# Side-chain swaps in a minibinder against phenol acid carboxylase

The target was a eukaryotic phenol acid carboxylase, possibly a single domain of it.

Target sequence: MFLSNKAPTPPLPRFQTNTPLDSTFDKDIRDTHLIYDHDAEDAQGRPEKWRYEMWFFSEDRIVYAIHGGPMAGRVNYQTATYQCIRPGELWQVNWLEETGTVCSLVYDIPKQKISTLISFSRGHWENPGAAHGDKRNPGDLARWRVLARFGNHSERFMLSEQANIVENFKGRGHLEPIKKDALTF

Starting binder sequence: MDEMAEFLARFTEEQRRAIIRFLDAIAENRDNDLTEDFIEELDELIDDLPDNLPEEDIKELLQVYAEERR

The two are predicted to dock like this:
């Protein structure tokens, strides 16, 4: 063991960013609600749309729902980090999920397009139904955390997709709001 | 609870204790708001679950538990 058992060192932050949030966040991002369609394929290789819904809730939270594709039925909120690539034009949004899945999303405002990297844990990818529910329910949260245990760090399904934004408006729409400090993890 | 007993019979005594502690913690917090204390406890409870417990067994366990609490 390389770590000492004596004097406690404060734990490192679980989420770290050294870059201040760009001042255009309120104009470009806050309270924006996107519905977007990924051009994807079903199990037989036939074209299929995977519809996602994303609400940029606050400077450190997103709220989302998945309506199409293998993850359809998942509703969630997460701690997220926003990064401004170019004010008014390009933003990146990154988050980690209790299922062990890692996401990065680029929002292209002029083109109204989304580009994503989703690194699914093996547990999440192989058991999408078990990732349904609401983390405010202790049983659902516990199940999601158990999914993160399956597979090793390299047993991931890597999904790189682009989507067209089909609706863009302000407000919650039909998504349930969360507390500003709603817990994750 | 006949379904839970049948499920648990598939595991060793040590595994059953870890699973029961996990389920008890979930049941005790069922009606509570999510807290940092529960999240920390959940980390420890999940770490205590057997490493080789099949995914299907855990999924079935959580489903049987939810039905019993209905």
């Amino acid at each position: 063991m390389f770590l000492s058992n004596k004097a406690p060192t404060p734990p490192l932050p679980r989420f770290q960013t050294n870059t201040p949030l760009d001042s255009t966040f309120d104009k470009d991002i806050r309270d924006t609600h996107l519905i977007y369609d990924h051009d994807a394929e079903d199990a037989q290789g036939r074209p299929e749309k995977w519809r996602y819904e994303m609400w940029f809730f606050s400077e450190d939270r997103i709220v989302y729902a998945i309506h199409g594709g293998p993850m359809a039925g998942r509703v969630n909120y997460q701690t997220a980090t926003y990064q401004c690539i170019r004010p008014g034009e390009l933003w990146q949004v990154n988050w980690l999920e209790e299922t062990g899945t890692v996401c990065s999303l680029v929002y292209d405002i002029p083109k109204q397009k989304i580009s994503t990297l989703i690194s699914f844990s093996r547990g999440h990818w192989e058991n999408p139904g078990a990732a349904h529910g609401d983390k405010r329910n202790p049983g659902d949260l516990a199940r999601w955390r158990v999914l993160a245990r399956f597979g090793n760090h390299s047993e991931r399904f890597m999904l790189s997709e682009q989507a067209n934004i089909v609706e863009n408006f302000k407000g919650r729409g039909h998504l349930e709001p969360i507390k500003k400090d709603a817990l994750t993890f | 609870m006949d379904e839970m007993a049948e499920f648990l019979a598939r595991f060793t005594e040590e595994q059953r204790r870890a699973i029961i502690r996990f389920l008890d913690a979930i049941a005790e917090n069922r009606d509570n708001d999510l807290t940092e204390d529960f999240i920390e406890e959940l980390d420890e409870l999940i770490d205590d679950l057997p490493d080789n417990l099949p995914e299907e067994d855990i999924k079935e366990l959580l489903q049987v538990y939810a039905e019993e609490r209905r």

All structures and binding outcomes reported here were predicted by computation, and none was measured.

## Round 1: Ile46Tyr

The Ile46Tyr swap seemed to hurt predicted binding severely relative to the starting design. In the binder's third helix, Ile46 had rested against target Arg145, Val146 and Arg149, with a backbone hydrogen bond to Arg149. With tyrosine, the binder could not be placed reliably on the target. A long aromatic side chain with a polar tip probably fitted poorly where a compact aliphatic one had sat. The starting design was retained.

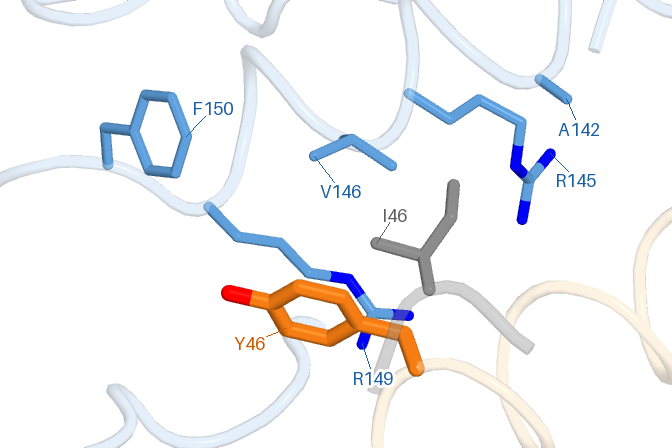
Ile46Tyr near target Arg145, Val146 and Arg149, with the old side chain in gray, the new one in orange and target residues in blue. Each close-up shows one of several predicted models, with close polar atoms joined by dashes; the description keeps to bonds found in a majority of the models.

## Round 2: Ile39Asp + Leu53Asp + Glu55Phe

The predicted effect of Ile39Asp + Leu53Asp + Glu55Phe, judged against the best design so far, was a large reduction in binding. Binder Ile39, in the third helix, had packed against target Leu183 and Phe185, while Leu53, in the following loop, had only grazed target Phe150. Binder Glu55, in the fourth helix, had formed a salt bridge with target Arg122 and touched Phe150, close to the like-charged Glu126.

No dependable binding arrangement emerged. Placing a charge against a hydrophobic patch and removing a salt bridge were both plausible costs, but their effects could not be separated. The swaps were discarded.

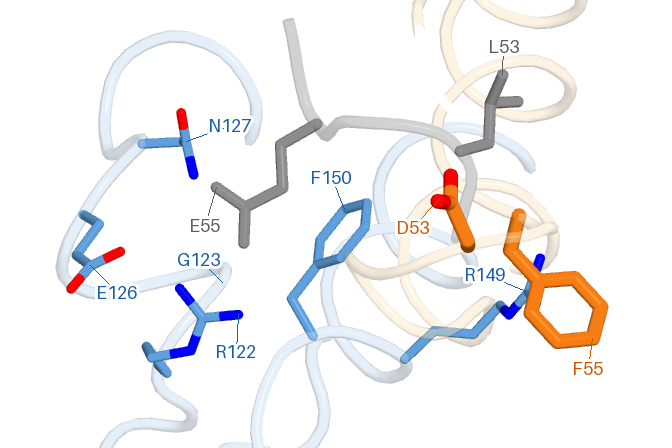
Glu55Phe and Leu53Asp near target Arg122, Glu126 and Phe150, with the variant laid onto the earlier design's pose.

## Round 3: Ile39Leu + Ile46Thr + Leu61His

With Ile39Leu + Ile46Thr + Leu61His, predicted binding went down sharply. The binder's two isoleucines had covered separate target patches, Ile39 at Leu183 and Phe185, and Ile46 at Arg145, Val146 and Arg149. Binder Leu61, in the fourth helix, had made no persistent target contact.

The variant's position on the target was too uncertain to assign new contacts. Threonine keeps isoleucine's branching but is smaller and more polar, so it may have covered its patch less well, although the other swaps could also have contributed. None was kept.

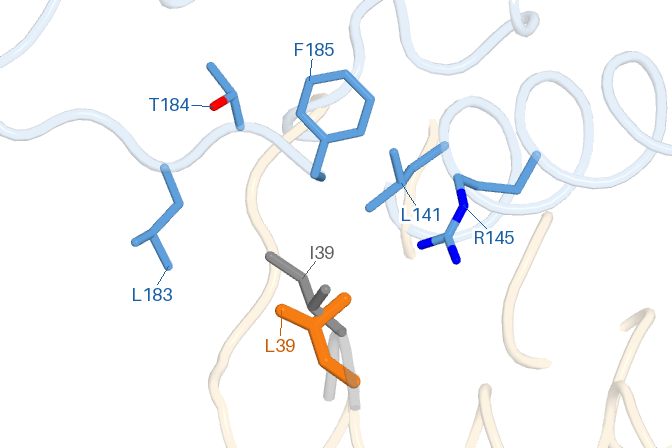
Ile39Leu near target Leu183 and Phe185, with the variant laid onto the earlier design's pose.

## Round 4: Leu42Ile + Ile46Tyr + Leu53Asp

Predicted binding with Leu42Ile + Ile46Tyr + Leu53Asp was far worse than that of the best design so far. Binder Leu42, one helical turn from Ile46, had packed against target Leu141 and Ala142, whereas binder Leu53 had lain at the edge of the interface. Again, the model found no convincing placement. Ile46Tyr had produced the same result alone, so this round showed only that the other two swaps did not rescue it. The starting design remained the reference.

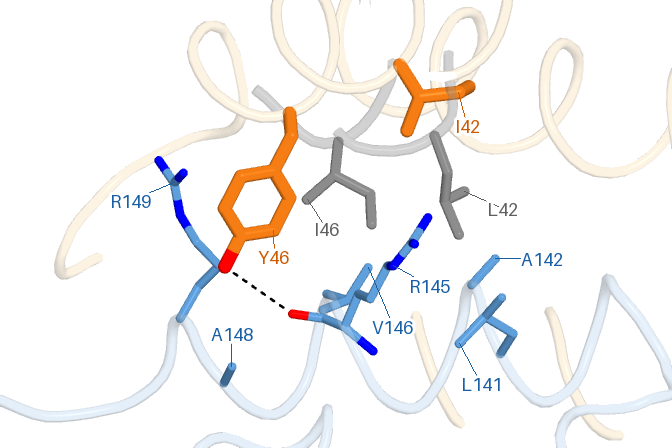
Ile46Tyr and Leu42Ile near target Leu141, Ala142, Arg145, Val146 and Arg149.

## Round 5: Glu55Asp

Introduced into the best design so far, Glu55Asp was predicted to tighten binding greatly. Binder Asp55 kept the salt bridge with target Arg122 and the packing against Phe150, but no longer lay close to the negative charge of Glu126. The binder also shifted on the target. Its loop residue Leu34 gained contacts with target Arg136 and Pro138, and its Ile58 exchanged target Val146 for Arg149.

The shorter acid may have eased repulsion in this particular design, but the gain could equally have come from the overall repositioning. Glu55Asp was carried forward.

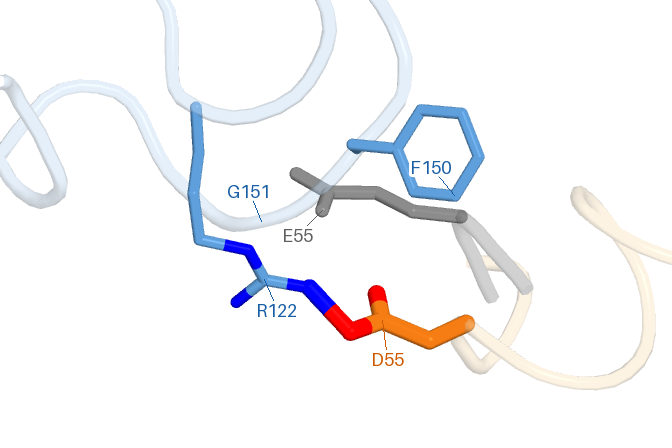
Glu55Asp near target Arg122 and Phe150, with the old binder laid onto the new pose.

## Round 6: Arg69Gln

Predicted binding deteriorated markedly after Arg69Gln. Near the end of the binder's fourth helix, Arg69 had formed a salt bridge with target Asp140, despite lying near the positively charged Arg143. Gln69 found no consistent partner, and binder Leu61 lost a contact with target Val146. The likely cost was giving up a charge pair without, in this background, gaining anything to replace it. The swap was set aside.

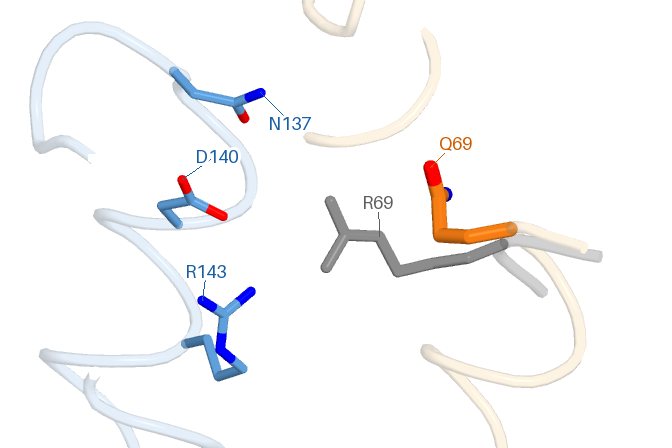
Arg69Gln near target Asp140 and Arg143.

## Round 7: Leu34Ile + Pro50Val + Tyr65Phe

The Leu34Ile + Pro50Val + Tyr65Phe combination seemed to help predicted binding. Binder Ile34 kept its predecessor's contacts with target Arg136 and Pro138 and added Leu141, while giving up Lys135 and a backbone hydrogen bond to Arg136. At the end of the binder's third helix, Val50 packed against target Arg149, where proline had accepted a backbone hydrogen bond. Binder Phe65, in the fourth helix, still lay against target Gly139 and Arg143, without tyrosine's hydrogen bond to the Gly139 backbone.

Elsewhere, binder Asp47 gained a salt bridge with target Arg149, and binder Ile26 and Ile46 gained packing against target Pro138 and Val146, respectively. Binder Asp55 lost its salt bridge, and binder Ile46 and Ile58 lost a hydrogen bond and a packing contact, respectively, with target Arg149. Better nonpolar fit and the new charge pair may have outweighed these losses, though no single swap could be credited. All three were carried forward.

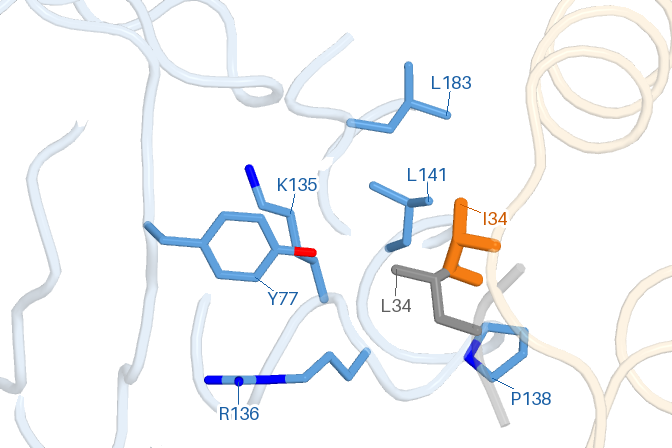
Leu34Ile near target Lys135, Arg136, Pro138 and Leu141.

## Round 8: Phe22Trp + Asp55Glu + Arg69Gln

The computed effect of Phe22Trp + Asp55Glu + Arg69Gln, judged against the best design so far, was an improvement in binding. In the binder's second helix, the larger Trp22 retained contacts with target Ala142 and Val146 and also reached Arg143. Binder Glu55 restored the salt bridge with target Arg122, along with the proximity to Glu126. Binder Arg69 had by now lost its salt bridge and merely sat near target Arg143, whereas Gln69 hydrogen-bonded to both Asp140 and Arg143 and touched Gly139.

Binder Leu62 and Ala66 gained packing against target Ala130 and Arg143, respectively, while binder Ile26 lost target Pro138 and binder Leu42 lost target Leu141. The set included a reversal of round 5 and the swap that had fared badly in round 6, suggesting that preferences at these positions depended on the rest of the binder. Individual contributions were unresolved, and all three swaps were kept.

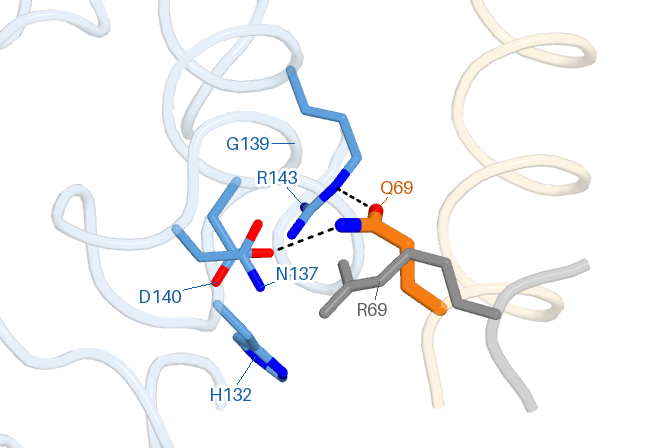
Arg69Gln near target Gly139, Asp140 and Arg143.

## Round 9: Ile34Glu + Glu36Met + Gln69Tyr

With Ile34Glu + Glu36Met + Gln69Tyr, modelled binding fell steeply. Binder Glu34 left target Pro138 and Leu141 to pack against and hydrogen-bond with Tyr77. Binder Met36, in the third helix, touched target Leu183 as glutamate had. Binder Tyr69 kept none of glutamine's contacts, and binder Leu62 lost target Phe150. The new hydrogen bond apparently could not compensate for the lost packing and the bonds to target Asp140 and Arg143. The swaps were discarded.

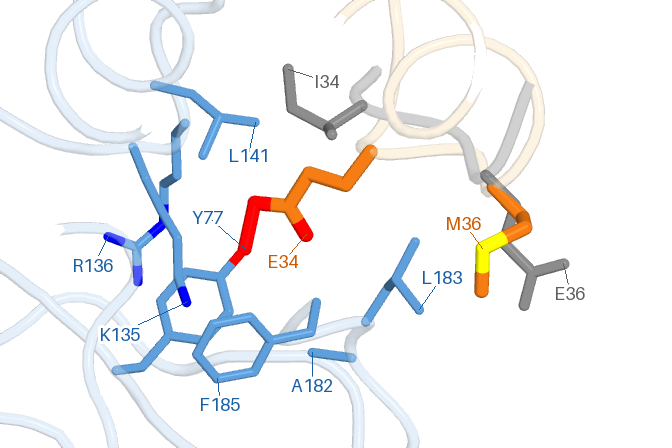
Ile34Glu and Glu36Met near target Tyr77, Leu141 and Leu183.

## Round 10: Leu8Ile + Ile39Leu + Gln63Arg

Predicted binding with Leu8Ile + Ile39Leu + Gln63Arg was about equal to that of the best design so far. Binder positions 8 and 63, in the first and fourth helices, made no lasting target contact before or after. Binder Leu39 preserved the packing against target Leu183 and Phe185 and added Arg145. This patch appeared to accept either aliphatic side chain, which made Ile39Leu a less likely cause of the drop in round 3. The swaps were not adopted.

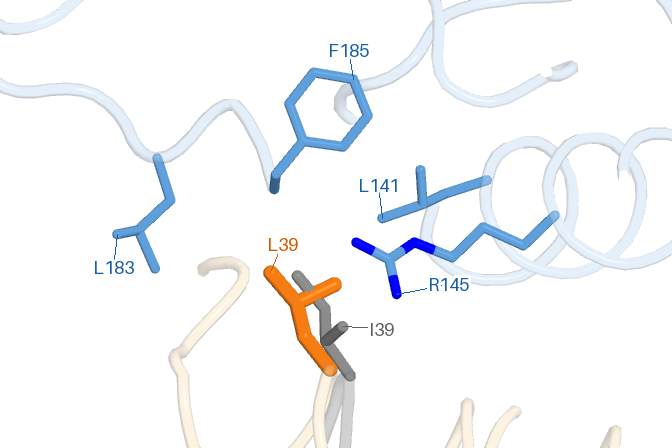
Ile39Leu near target Arg145, Leu183 and Phe185.

## Round 11: Ile58Val

Introduced into the best design so far, Ile58Val was predicted to loosen binding. Binder Val58, in the fourth helix, still packed against target Phe150. Farther along that helix, however, Leu62 lost target Ala130 and Gln69 lost its hydrogen bond to target Asp140. Removing one carbon may have altered how the helix was seated, with effects well beyond the swapped residue. Isoleucine was retained.

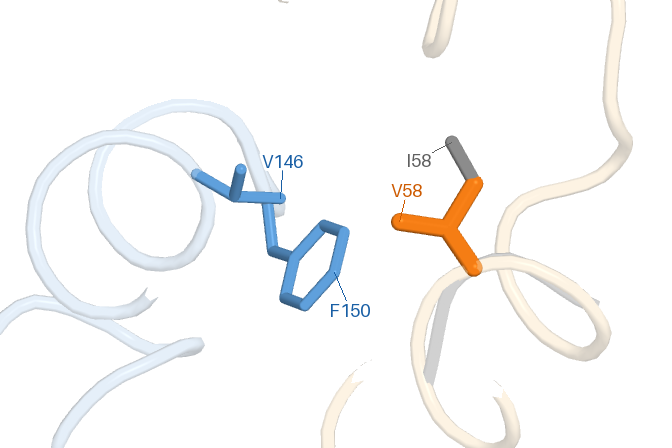
Ile58Val near target Val146 and Phe150.

## Round 12: Ile34Trp + Phe65Ser + Ala66Trp

Computed binding deteriorated after Ile34Trp + Phe65Ser + Ala66Trp. Binder Trp34 left target Pro138, kept Leu141, and spread over Lys135, Leu183, Thr184 and Phe185, hydrogen-bonding to the Lys135 backbone. Binder Ser65 lost target Gly139 and only brushed Arg143, while binder Trp66 touched Arg143 as alanine had.

Binder Ile39 exchanged target Leu183 for Arg145, and binder Trp22 and Leu62 lost target Arg143 and Ala130, respectively. The added bulk may have displaced neighbors while serine left a gap, but the causes could not be separated. None of the swaps was kept.

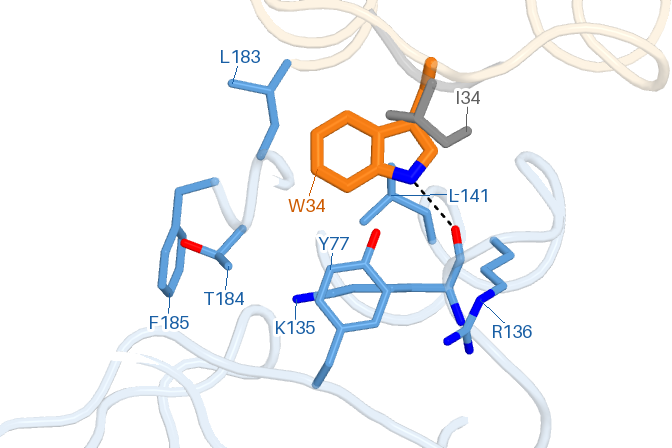
Ile34Trp near target Lys135, Leu141, Leu183, Thr184 and Phe185.

## Round 13: Arg30Leu + Asp43Ile + Lys59Tyr

The Arg30Leu + Asp43Ile + Lys59Tyr combination seemed to hurt predicted binding. Binder loop position 30 only skimmed target Pro138 with either residue. In the binder's third helix, Ile43 replaced a salt bridge to target Arg145 with a marginal contact. In its fourth, Tyr59 kept the packing against target Asn127 and Phe150 but gave up lysine's salt bridge to Glu126, as well as its like-charge approach to Arg122. Binder Leu62 also lost target Phe150. Removing two charge pairs was a plausible explanation, and the swaps were dropped.

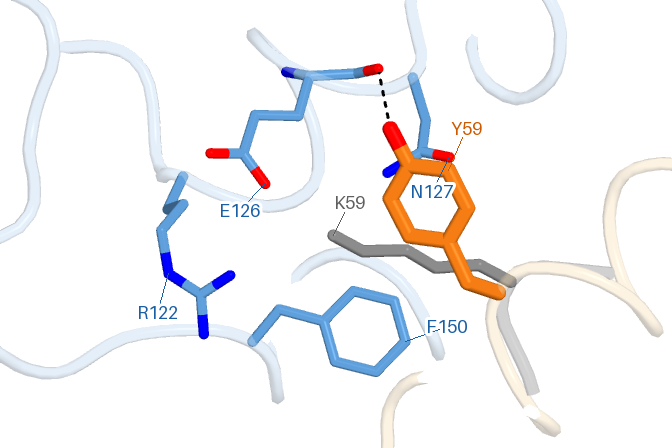
Lys59Tyr near target Arg122, Glu126, Asn127 and Phe150.

## Round 14: Leu62Ala

The predicted effect of Leu62Ala, judged against the best design so far, was a reduction in binding. From the middle of the binder's fourth helix, Leu62 had filled a site lined by target Ala130, Arg143, Val146, Leu147 and Phe150. Alanine scarcely reached Arg143. Binder Glu55 moved clear of target Glu126 and gained a hydrogen bond to the Gly151 backbone, but this apparently did not offset the vacated hydrophobic site. Leucine was retained.

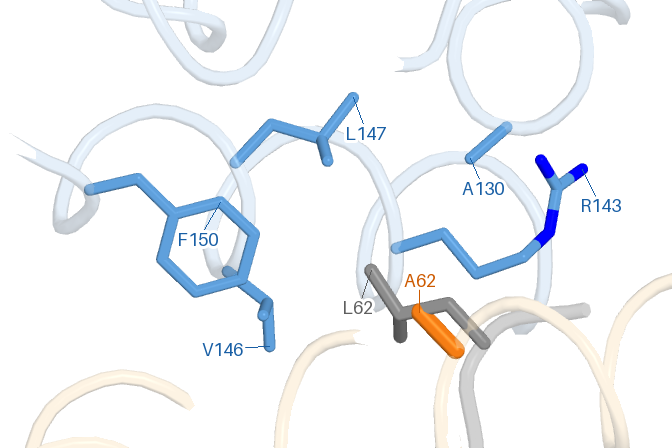
Leu62Ala near target Ala130, Arg143, Val146, Leu147 and Phe150.

## Round 15: Ile26Asp + Ile46Val + Leu62His

With Ile26Asp + Ile46Val + Leu62His, predicted binding went down drastically. Binder Ile26, in the second helix, had packed against target Ala142, while binder Ile46 and Leu62 had flanked target Val146. No trustworthy complex was obtained. Adding a charge, a smaller side chain and a polar ring probably disrupted nonpolar packing on three binder helices at once, though the share of each was unknown. The swaps were discarded.

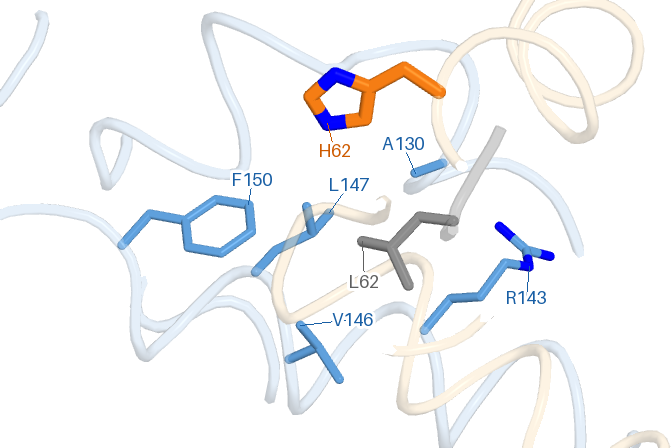
Leu62His near target Ala130, Arg143, Val146, Leu147 and Phe150, with the variant laid onto the earlier design's pose.

## Overall best design

The round 8 design was the best overall, with a confidently modelled interface and far better predicted binding than the start. It carried Phe22Trp + Leu34Ile + Pro50Val + Tyr65Phe + Arg69Gln, with position 55 returned to glutamate.

Final binder sequence: MDEMAEFLARFTEEQRRAIIRWLDAIAENRDNDITEDFIEELDELIDDLVDNLPEEDIKELLQVFAEEQR

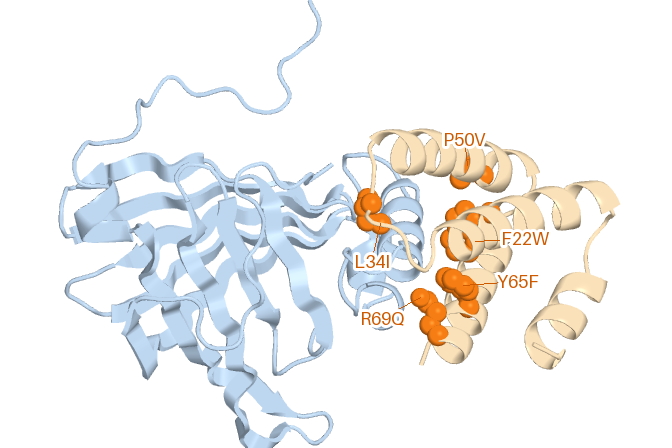
The whole final complex, with the target in pale blue, the binder in pale orange and side chains that differ from the start as orange spheres.

## What the predictions favored

The predictions favored nonpolar coverage of the target helix spanning Pro138 to Arg149, together with neighboring Phe150. Single swaps supported isoleucine over tyrosine at binder position 46, isoleucine over valine at 58 and leucine over alanine at 62. With less direct evidence, they favored aromatic rings at binder positions 22 and 65 against target Arg143, and aliphatic side chains at 26 against target Ala142, at 34 against Pro138 and Leu141, and at 50 against Arg149. Binder position 39 accepted isoleucine or leucine against target Leu183 and Phe185.

Around this core, the preferred design paired binder Asp43, Asp47, Glu55 and Lys59 with target Arg145, Arg149, Arg122 and Glu126, respectively. Binder position 69 suited a side chain able to bond with target Asp140, but the choice of arginine or glutamine depended on context, as did the length of the acid at 55.

The predictions disfavored shrinking the core side chains, adding bulk at binder position 46, and combinations that put charges on nonpolar patches or replaced salt bridges with hydrophobic residues.